Q: The target is a chagasin domain-containing protein of proteinase inhibitor family I42: MRLSPPYLLPLGLLWLAGCAHNGGSPTVTLEEDDDCPLQLESRQHLVLTLPSNPSTGYRWQVRESASRVLRSLGPEVYSEAEESGVVGSAGQSTWRFQAVQSGQDSLLLVYQRPWEVGKEPEKVFDCAISVE

The starting minibinder has 69 residues: QKNLKNYILDLLYDKDGNISDAGIYDKKKDKVAHIKFKSKNPEKAEKAFEELTEEEAKELLKKLIKKYQ

Computed backbone of the complex, before any changes:
Amino acid sequence: MRLSPPYLLPLGLLWLAGCAHNGGSPTVTLEEDDDCPLQLESRQHLVLTLPSNPSTGYRWQVRESASRVLRSLGPEVYSEAEESGVVGSAGQSTWRFQAVQSGQDSLLLVYQRPWEVGKEPEKVFDCAISVE
Amino acid sequence: QKNLKNYILDLLYDKDGNISDAGIYDKKKDKVAHIKFKSKNPEKAEKAFEELTEEEAKELLKKLIKKYQ
């Protein structure tokens, strides 16, 4: 018991334990293009939050999901504005991803009405993603 | 999102995976009805939306516009 793992780990286990205990998969929050290009480490989670007001008929559509380097962790989640309770006010849409493979790809979303295909989008979110 | 001949039907979800909102869009008249449509049974609600006919969507949109206009 004097050589228990928590206190007197072999040097090789200290190397592994050090990496494991220092490692978490931190979450990176992204809300604007001006933080792009964005570099992530493998296993990091990415949470993209954009202003969204579906009562106007506009929706964010994912054109490119950076699928060479990111995995989607679920569908778009819509949240109402909390501070006012005003019906029809803008809320937020959130997408969650995990960085799963090294490389580079693009995360591209457009804000448009679904029936106005071919019209210039009202807003564009475009972010180059690198994963190490 | 369901694309009928003249209408688009759309559902929005909250953080728990339940339905929070629904949209009905008239493609020809450029009209939108967006409603709070809370459902804790998303599969049943999705099936009901998938089964809406063109005429049912037209009547539903007409009722919603009349109610809130």

What is the site like?

A: It spans the target's helical Pro54, Ser55 and Thr56, strand residues Arg59, Val77, Tyr78 and Ser79, and loop residues Gly57, Pro75, Glu76, Pro114 and Trp115. All structures and binding outcomes here are computed predictions, not measurements.

Q: What does the binder mutation Asp10Glu do?

A: The starting design has no reliable placement, so Asp10's contacts are unknown. The modelled interface deteriorates, and with the binder still unplaced, no contact explains why.

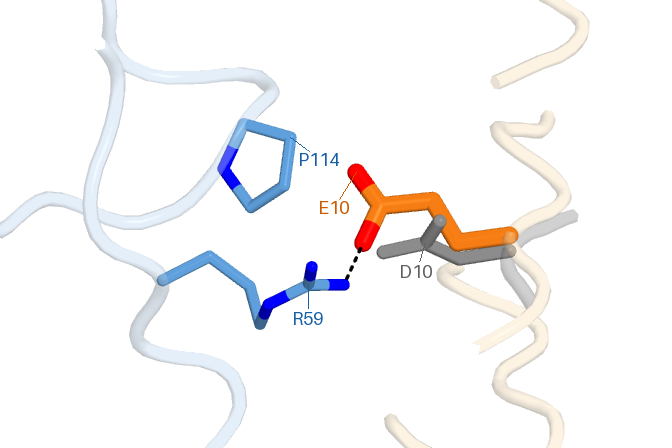
Asp10Glu (old side chain gray, new orange) with target Arg59 and Pro114 (blue). Each close-up shows one of several predicted models, with close polar atoms joined by dashes; only those that persist from model to model count as bonds in the text.

Q: And Val32Phe?

A: Val32 likewise has no assignable contacts. The modelled interface improves greatly, making this the running best. Phe32 rests against target Gly57 and Trp115, and its broad ring probably reaches surface that valine cannot.

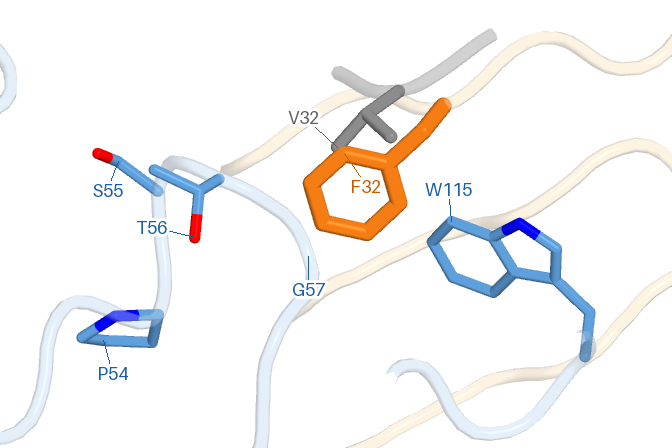
Val32Phe with target Pro54, Ser55, Thr56, Gly57 and Trp115.

Q: What about adding His34Tyr?

A: His34 lies against target Pro54 and Ser55. The modelled interface deteriorates. Tyr34 trades Ser55 for target Gly57 and Arg59, while binder Leu12 loses target Glu76, suggesting that the larger ring shifts this design's fit.

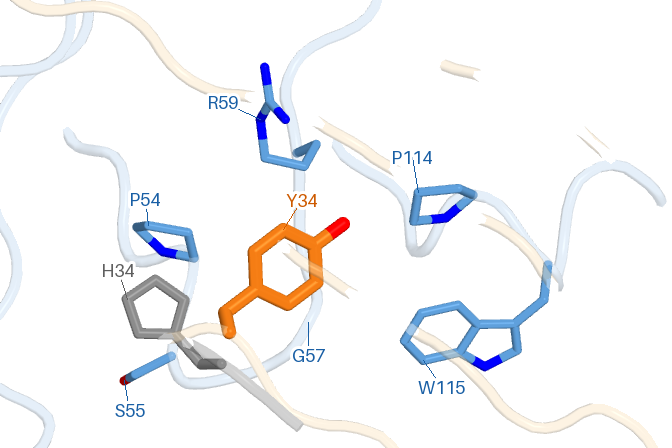
His34Tyr with target Pro54, Ser55, Gly57 and Arg59.

Q: Gln1Tyr + Leu11Phe + Asp30Pro?

A: The old residues only graze the target: Gln1 at Gln61 and Pro114, Leu11 at Arg59, Asp30 at Trp115. The modelled interface deteriorates sharply, and reliable docking is lost. Proline may disrupt the binder's third strand, though its effect isn't isolated.

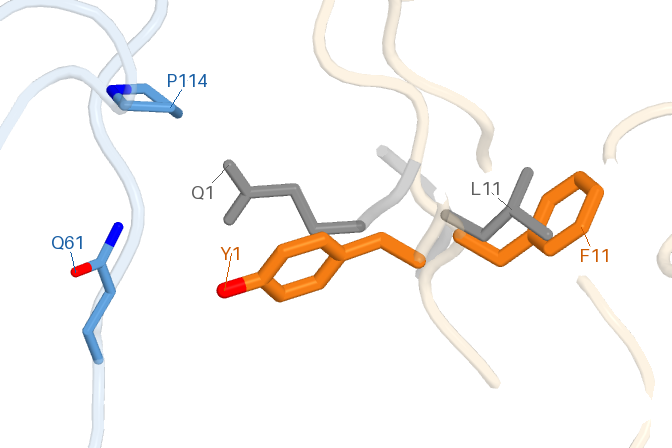
Gln1Tyr + Leu11Phe with target Gln61 and Pro114.

Q: Ile8Ala + Leu11Ala + Asp21Glu + Lys36Asp?

A: Ile8 contacts target Pro114 and Trp115, and Leu11 brushes Arg59. Asp21 meets target Tyr78 near Glu80, Lys36's salt-bridge partner. Here the modelled interface deteriorates. Glu21 adds target Pro54, but neither alanine holds a contact and both acids sit near Glu80, so lost packing and repulsion are plausible causes.

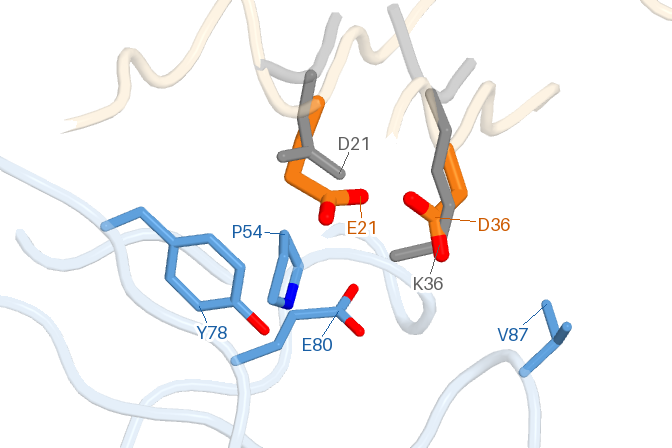
Asp21Glu + Lys36Asp with target Pro54, Tyr78 and Glu80.

Q: How does Ile8Met + Tyr13His + His34Tyr fare?

A: Ile8 touches target Pro114 and Trp115, Tyr13 shares a backbone hydrogen bond with target Tyr78, and His34 meets target Pro54 and Ser55. The modelled interface improves, and all three mutations carry forward. Those contacts persist, so they don't explain the gain. Since Tyr34 alone was unfavorable, its companions probably help.

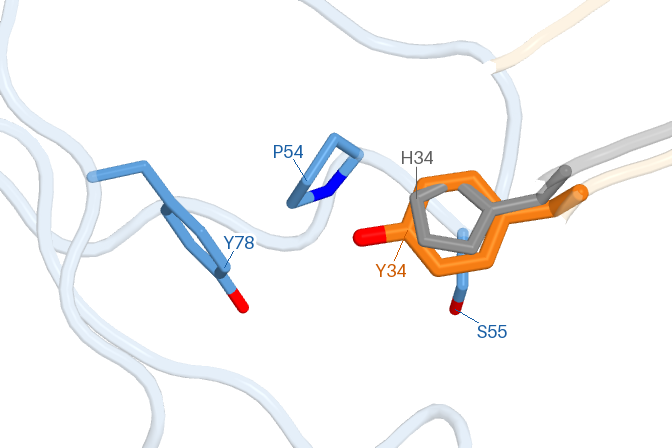
His34Tyr with target Pro54, Ser55 and Tyr78.

Q: Gln1Met + Lys15Glu + Pro42Ala + Leu61Tyr?

A: Loop residues Gln1 and Lys15 skim target Pro114 and Val77 respectively, while helical Pro42 and Leu61 make no lasting contact. The modelled interface improves, giving a new running best. Met1 and Glu15 settle against those same partners, His13 gains target Pro75, and Phe32 adds target Ser55 and Thr56. Fuller packing may be responsible, though no single mutation can be credited.

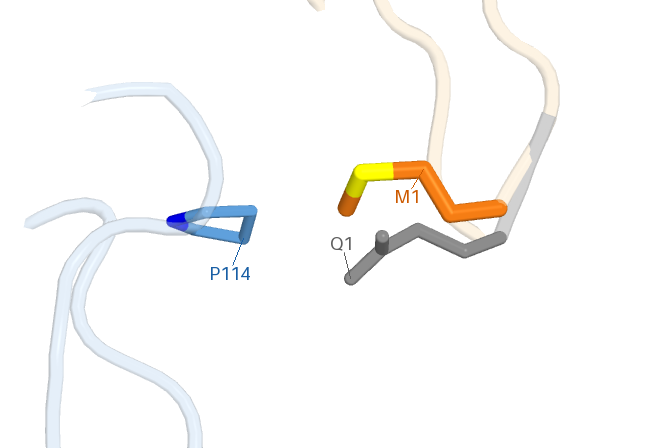
Gln1Met with target Pro114.

Q: Met1Gln + His13Tyr + Phe32Pro?

A: Met1 covers target Pro114, His13 meets Pro75, and Phe32 spans Ser55 to Gly57 plus Trp115. The modelled interface deteriorates severely. Gln1 loosens, Tyr13 loses Pro75, and Pro32 keeps only Thr56. New contacts from binder Tyr25 and Asp30 apparently cannot compensate.

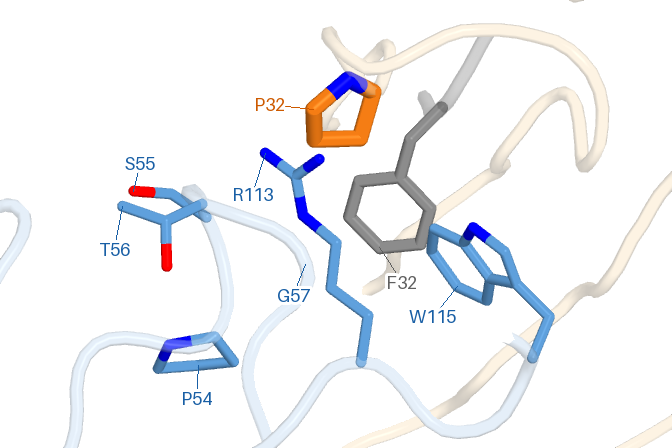
Phe32Pro with target Ser55, Thr56, Gly57 and Trp115.

Q: What happens with Met8Tyr + His13Asn + Asp14Gly + Tyr34Thr?

A: Met8 contacts target Pro114 and Trp115, His13 meets Pro75 and Tyr78, Asp14 grazes Val77 and Tyr78, and Tyr34 covers Pro54 and Ser55. The modelled interface deteriorates greatly. Tyr8 keeps its partners, but Thr34 disengages and Asn13 exchanges Pro75 for a hydrogen bond to target Glu76's backbone. Lost ring packing and a strand loosened by glycine could both contribute.

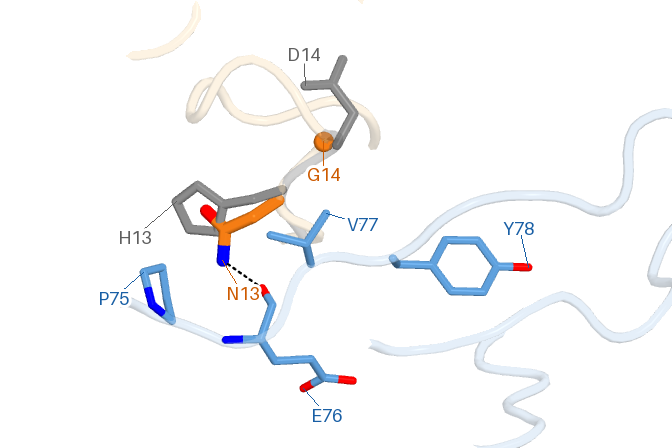
His13Asn + Asp14Gly with target Pro75, Glu76, Val77 and Tyr78.

Q: Leu11Ala + Tyr25Asn + Asp30Ser + Tyr34Phe?

A: Tyr25 leans on target Trp115 and Tyr34 on Pro54 and Ser55, while Leu11 brushes Arg59 and Asp30 brushes Trp115. The modelled interface deteriorates steeply, leaving no dependable placement. Removing Tyr25's ring is one possible cause.

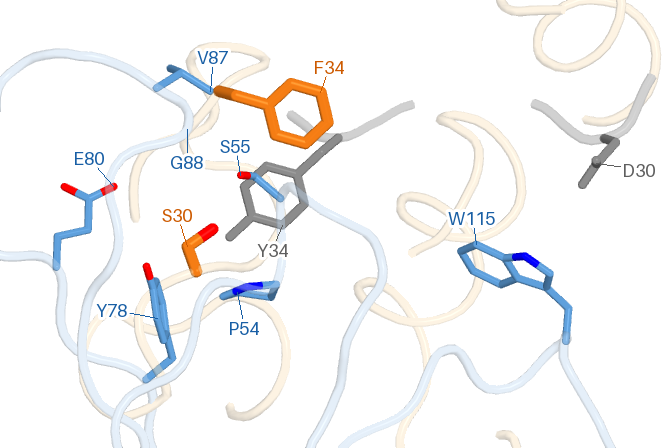
Tyr34Phe + Asp30Ser, overlaid on the earlier design's pose, with target Pro54, Ser55 and Trp115.

Q: Met1Ile + Leu12Lys + Asp30Leu + Tyr34Arg?

A: Leu12 nestles among target Pro54, Arg59 and Tyr78. Met1 meets target Pro114, Asp30 skims Trp115, and Tyr34 covers Pro54 and Ser55. A large deterioration of the modelled interface follows, and docking becomes uncertain. Added positive charge near Arg59 may replace packing with repulsion.

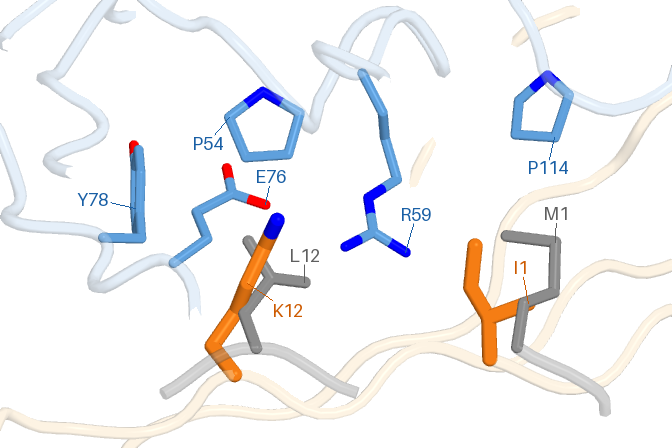
Leu12Lys + Met1Ile with target Pro54, Arg59, Tyr78 and Pro114.

Q: And Asp21Asn + Ala22Val + Leu52Met + Ile65Leu?

A: Asp21 sits near the similarly charged target Glu80, and the others lack stable target contacts. The modelled interface improves, and this becomes the running best. None of the new residues holds a contact, but binder Glu15 gains packing against target Ser79, while Lys36 loses its Glu80 salt bridge. Relieved repulsion is a plausible but unisolated reason.

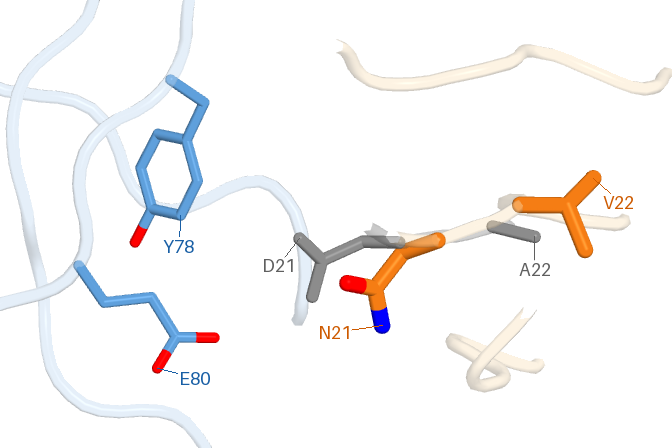
Asp21Asn + Ala22Val with target Tyr78 and Glu80.

Q: Asp10Lys + Leu12Pro + Asp14Tyr + Phe32Tyr?

A: Asp10 forms a salt bridge with target Arg59, Leu12 meets Pro54, Arg59 and Tyr78, Asp14 grazes Val77 and Tyr78, and Phe32 spans Ser55 to Gly57 plus Trp115. The modelled interface deteriorates drastically, with no trustworthy pose. Charge reversal and proline within a strand are both suspects.

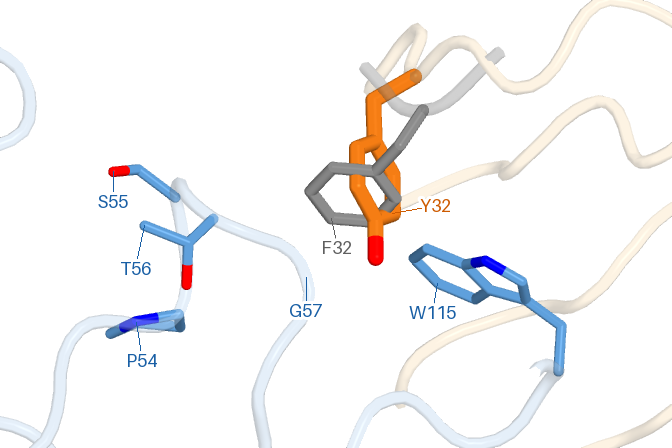
Phe32Tyr, overlaid on the earlier design's pose, with target Ser55, Thr56, Gly57 and Trp115.

Q: Met1Gln + Met8Pro + Ile19Leu + Glu43Phe?

A: Both methionines touch target Pro114, and Met8 also reaches Trp115. Ile19 and Glu43 have no regular target partners. The modelled interface deteriorates sharply, and the binder cannot be placed reliably. Proline, lacking a backbone NH, may distort the binder's first strand.

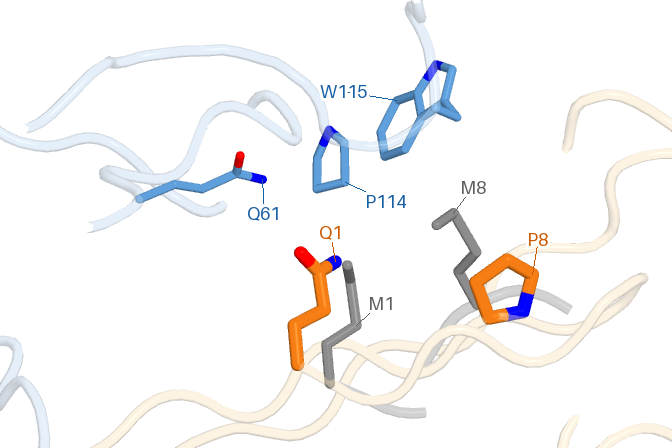
Met8Pro + Met1Gln, overlaid on the earlier design's pose, with target Gln61, Pro114 and Trp115.

Q: What about His13Phe + Glu15Lys + Tyr34His + Met52Leu?

A: His13 meets target Pro75 and Tyr78, and Glu15 touches Val77 and hydrogen-bonds to Ser79. Tyr34 covers target Pro54 and Ser55, while Met52 holds no contact. The modelled interface deteriorates greatly. His34 keeps its partners, but Phe13 loses Pro75 and Lys15 merely grazes Val77, losses that probably contribute.

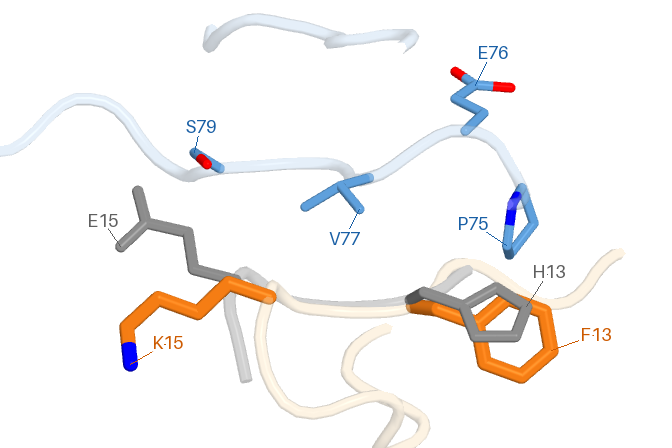
His13Phe + Glu15Lys with target Pro75, Glu76, Val77 and Ser79.

Q: Met1Gln + His13Tyr + Tyr34His + Phe37Leu?

A: Met1, His13 and Tyr34 rest on target Pro114, Pro75 and Pro54 respectively, and Phe37 has no stable partner. The modelled interface deteriorates severely. Gln1 and His34 retain their contacts, but Tyr13 loses Pro75 and binder Glu15 loses target Ser79, again suggesting that this stretch matters.

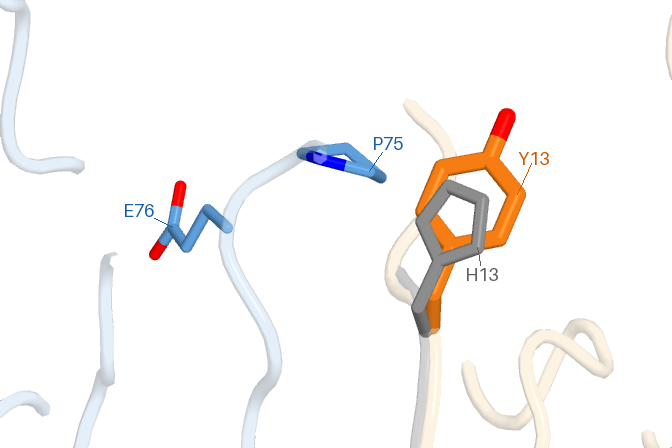
His13Tyr with target Pro75 and Glu76.

Q: His13Tyr + Glu15Lys + Tyr34His + Met52Ala?

A: His13 and Glu15 line the target's Pro75 to Ser79 stretch, Tyr34 covers Pro54 and Ser55, and Met52 is unengaged. The modelled interface deteriorates, though less steeply. The Pro75 and Ser79 contacts vanish, perhaps partly offset by binder Met1 reaching target Trp115.

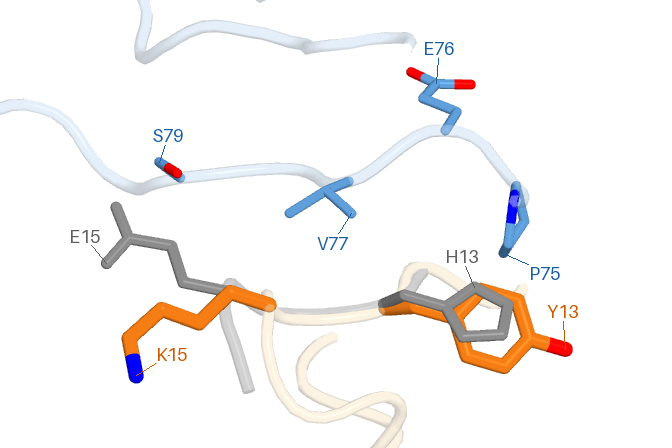
His13Tyr + Glu15Lys with target Pro75, Glu76, Val77 and Ser79.

Q: And Met8Ile?

A: Met8 lies across target Pro114 and Trp115. The modelled interface deteriorates. Ile8 keeps only Trp115, and binder His13 and Glu15 lose target Pro75 and Ser79. Methionine's longer, unbranched chain probably seats the whole strand better.

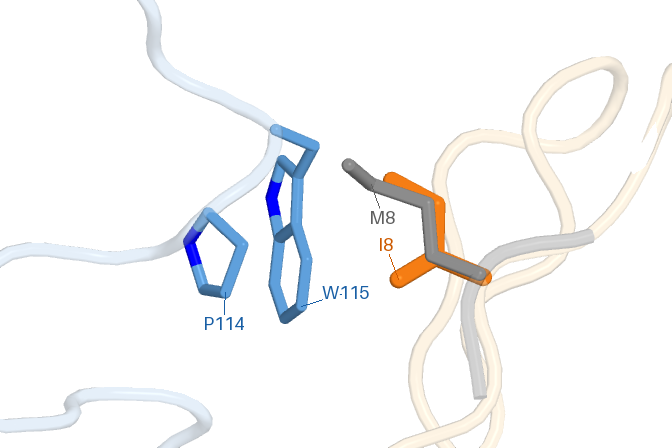
Met8Ile with target Pro114 and Trp115.

Q: Which design is best overall?

A: The one completed by Asp21Asn + Ala22Val + Leu52Met + Ile65Leu, whose modelled interface is confident and far better than the start's: MKNLKNYMLDLLHDEDGNISNVGIYDKKKDKFAYIKFKSKNAEKAEKAFEEMTEEEAKELYKKLLKKYQ

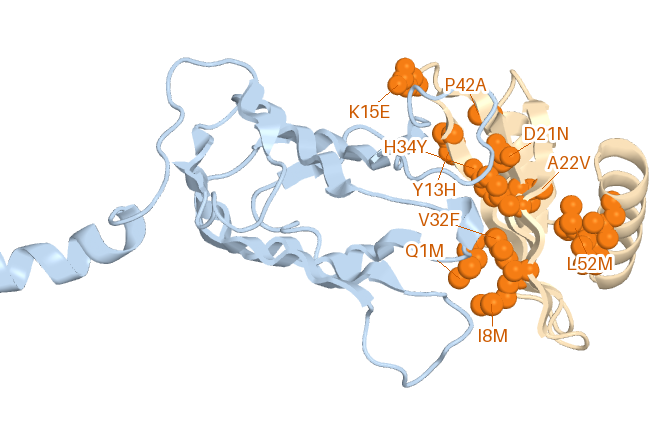
The final complex, target pale blue and binder pale orange, with side chains changed from the start as orange spheres.

Q: What does this target want from a binder?

A: The predictions favor nonpolar cover for target Pro114 and Trp115, supplied by binder Met1, Met8, Tyr25 and Phe32, with Phe32 also spanning target Ser55 to Gly57. Single mutations support Phe32 and Met8, while the other preferences are more tentative.

Along the binder's first strand and adjoining loop, they favor acidic Asp10 beside target Arg59, hydrophobic Leu12 against Pro54 and Tyr78, His13's compact ring on Pro75 with its backbone bonded to Tyr78, and Glu15 hydrogen-bonding to Ser79. Binder position 34 seems to suit a ring, with tyrosine depending on context, and position 21 a neutral side chain. They disfavor proline in the binder's strands, positive charge near target Arg59, and acids near target Glu80.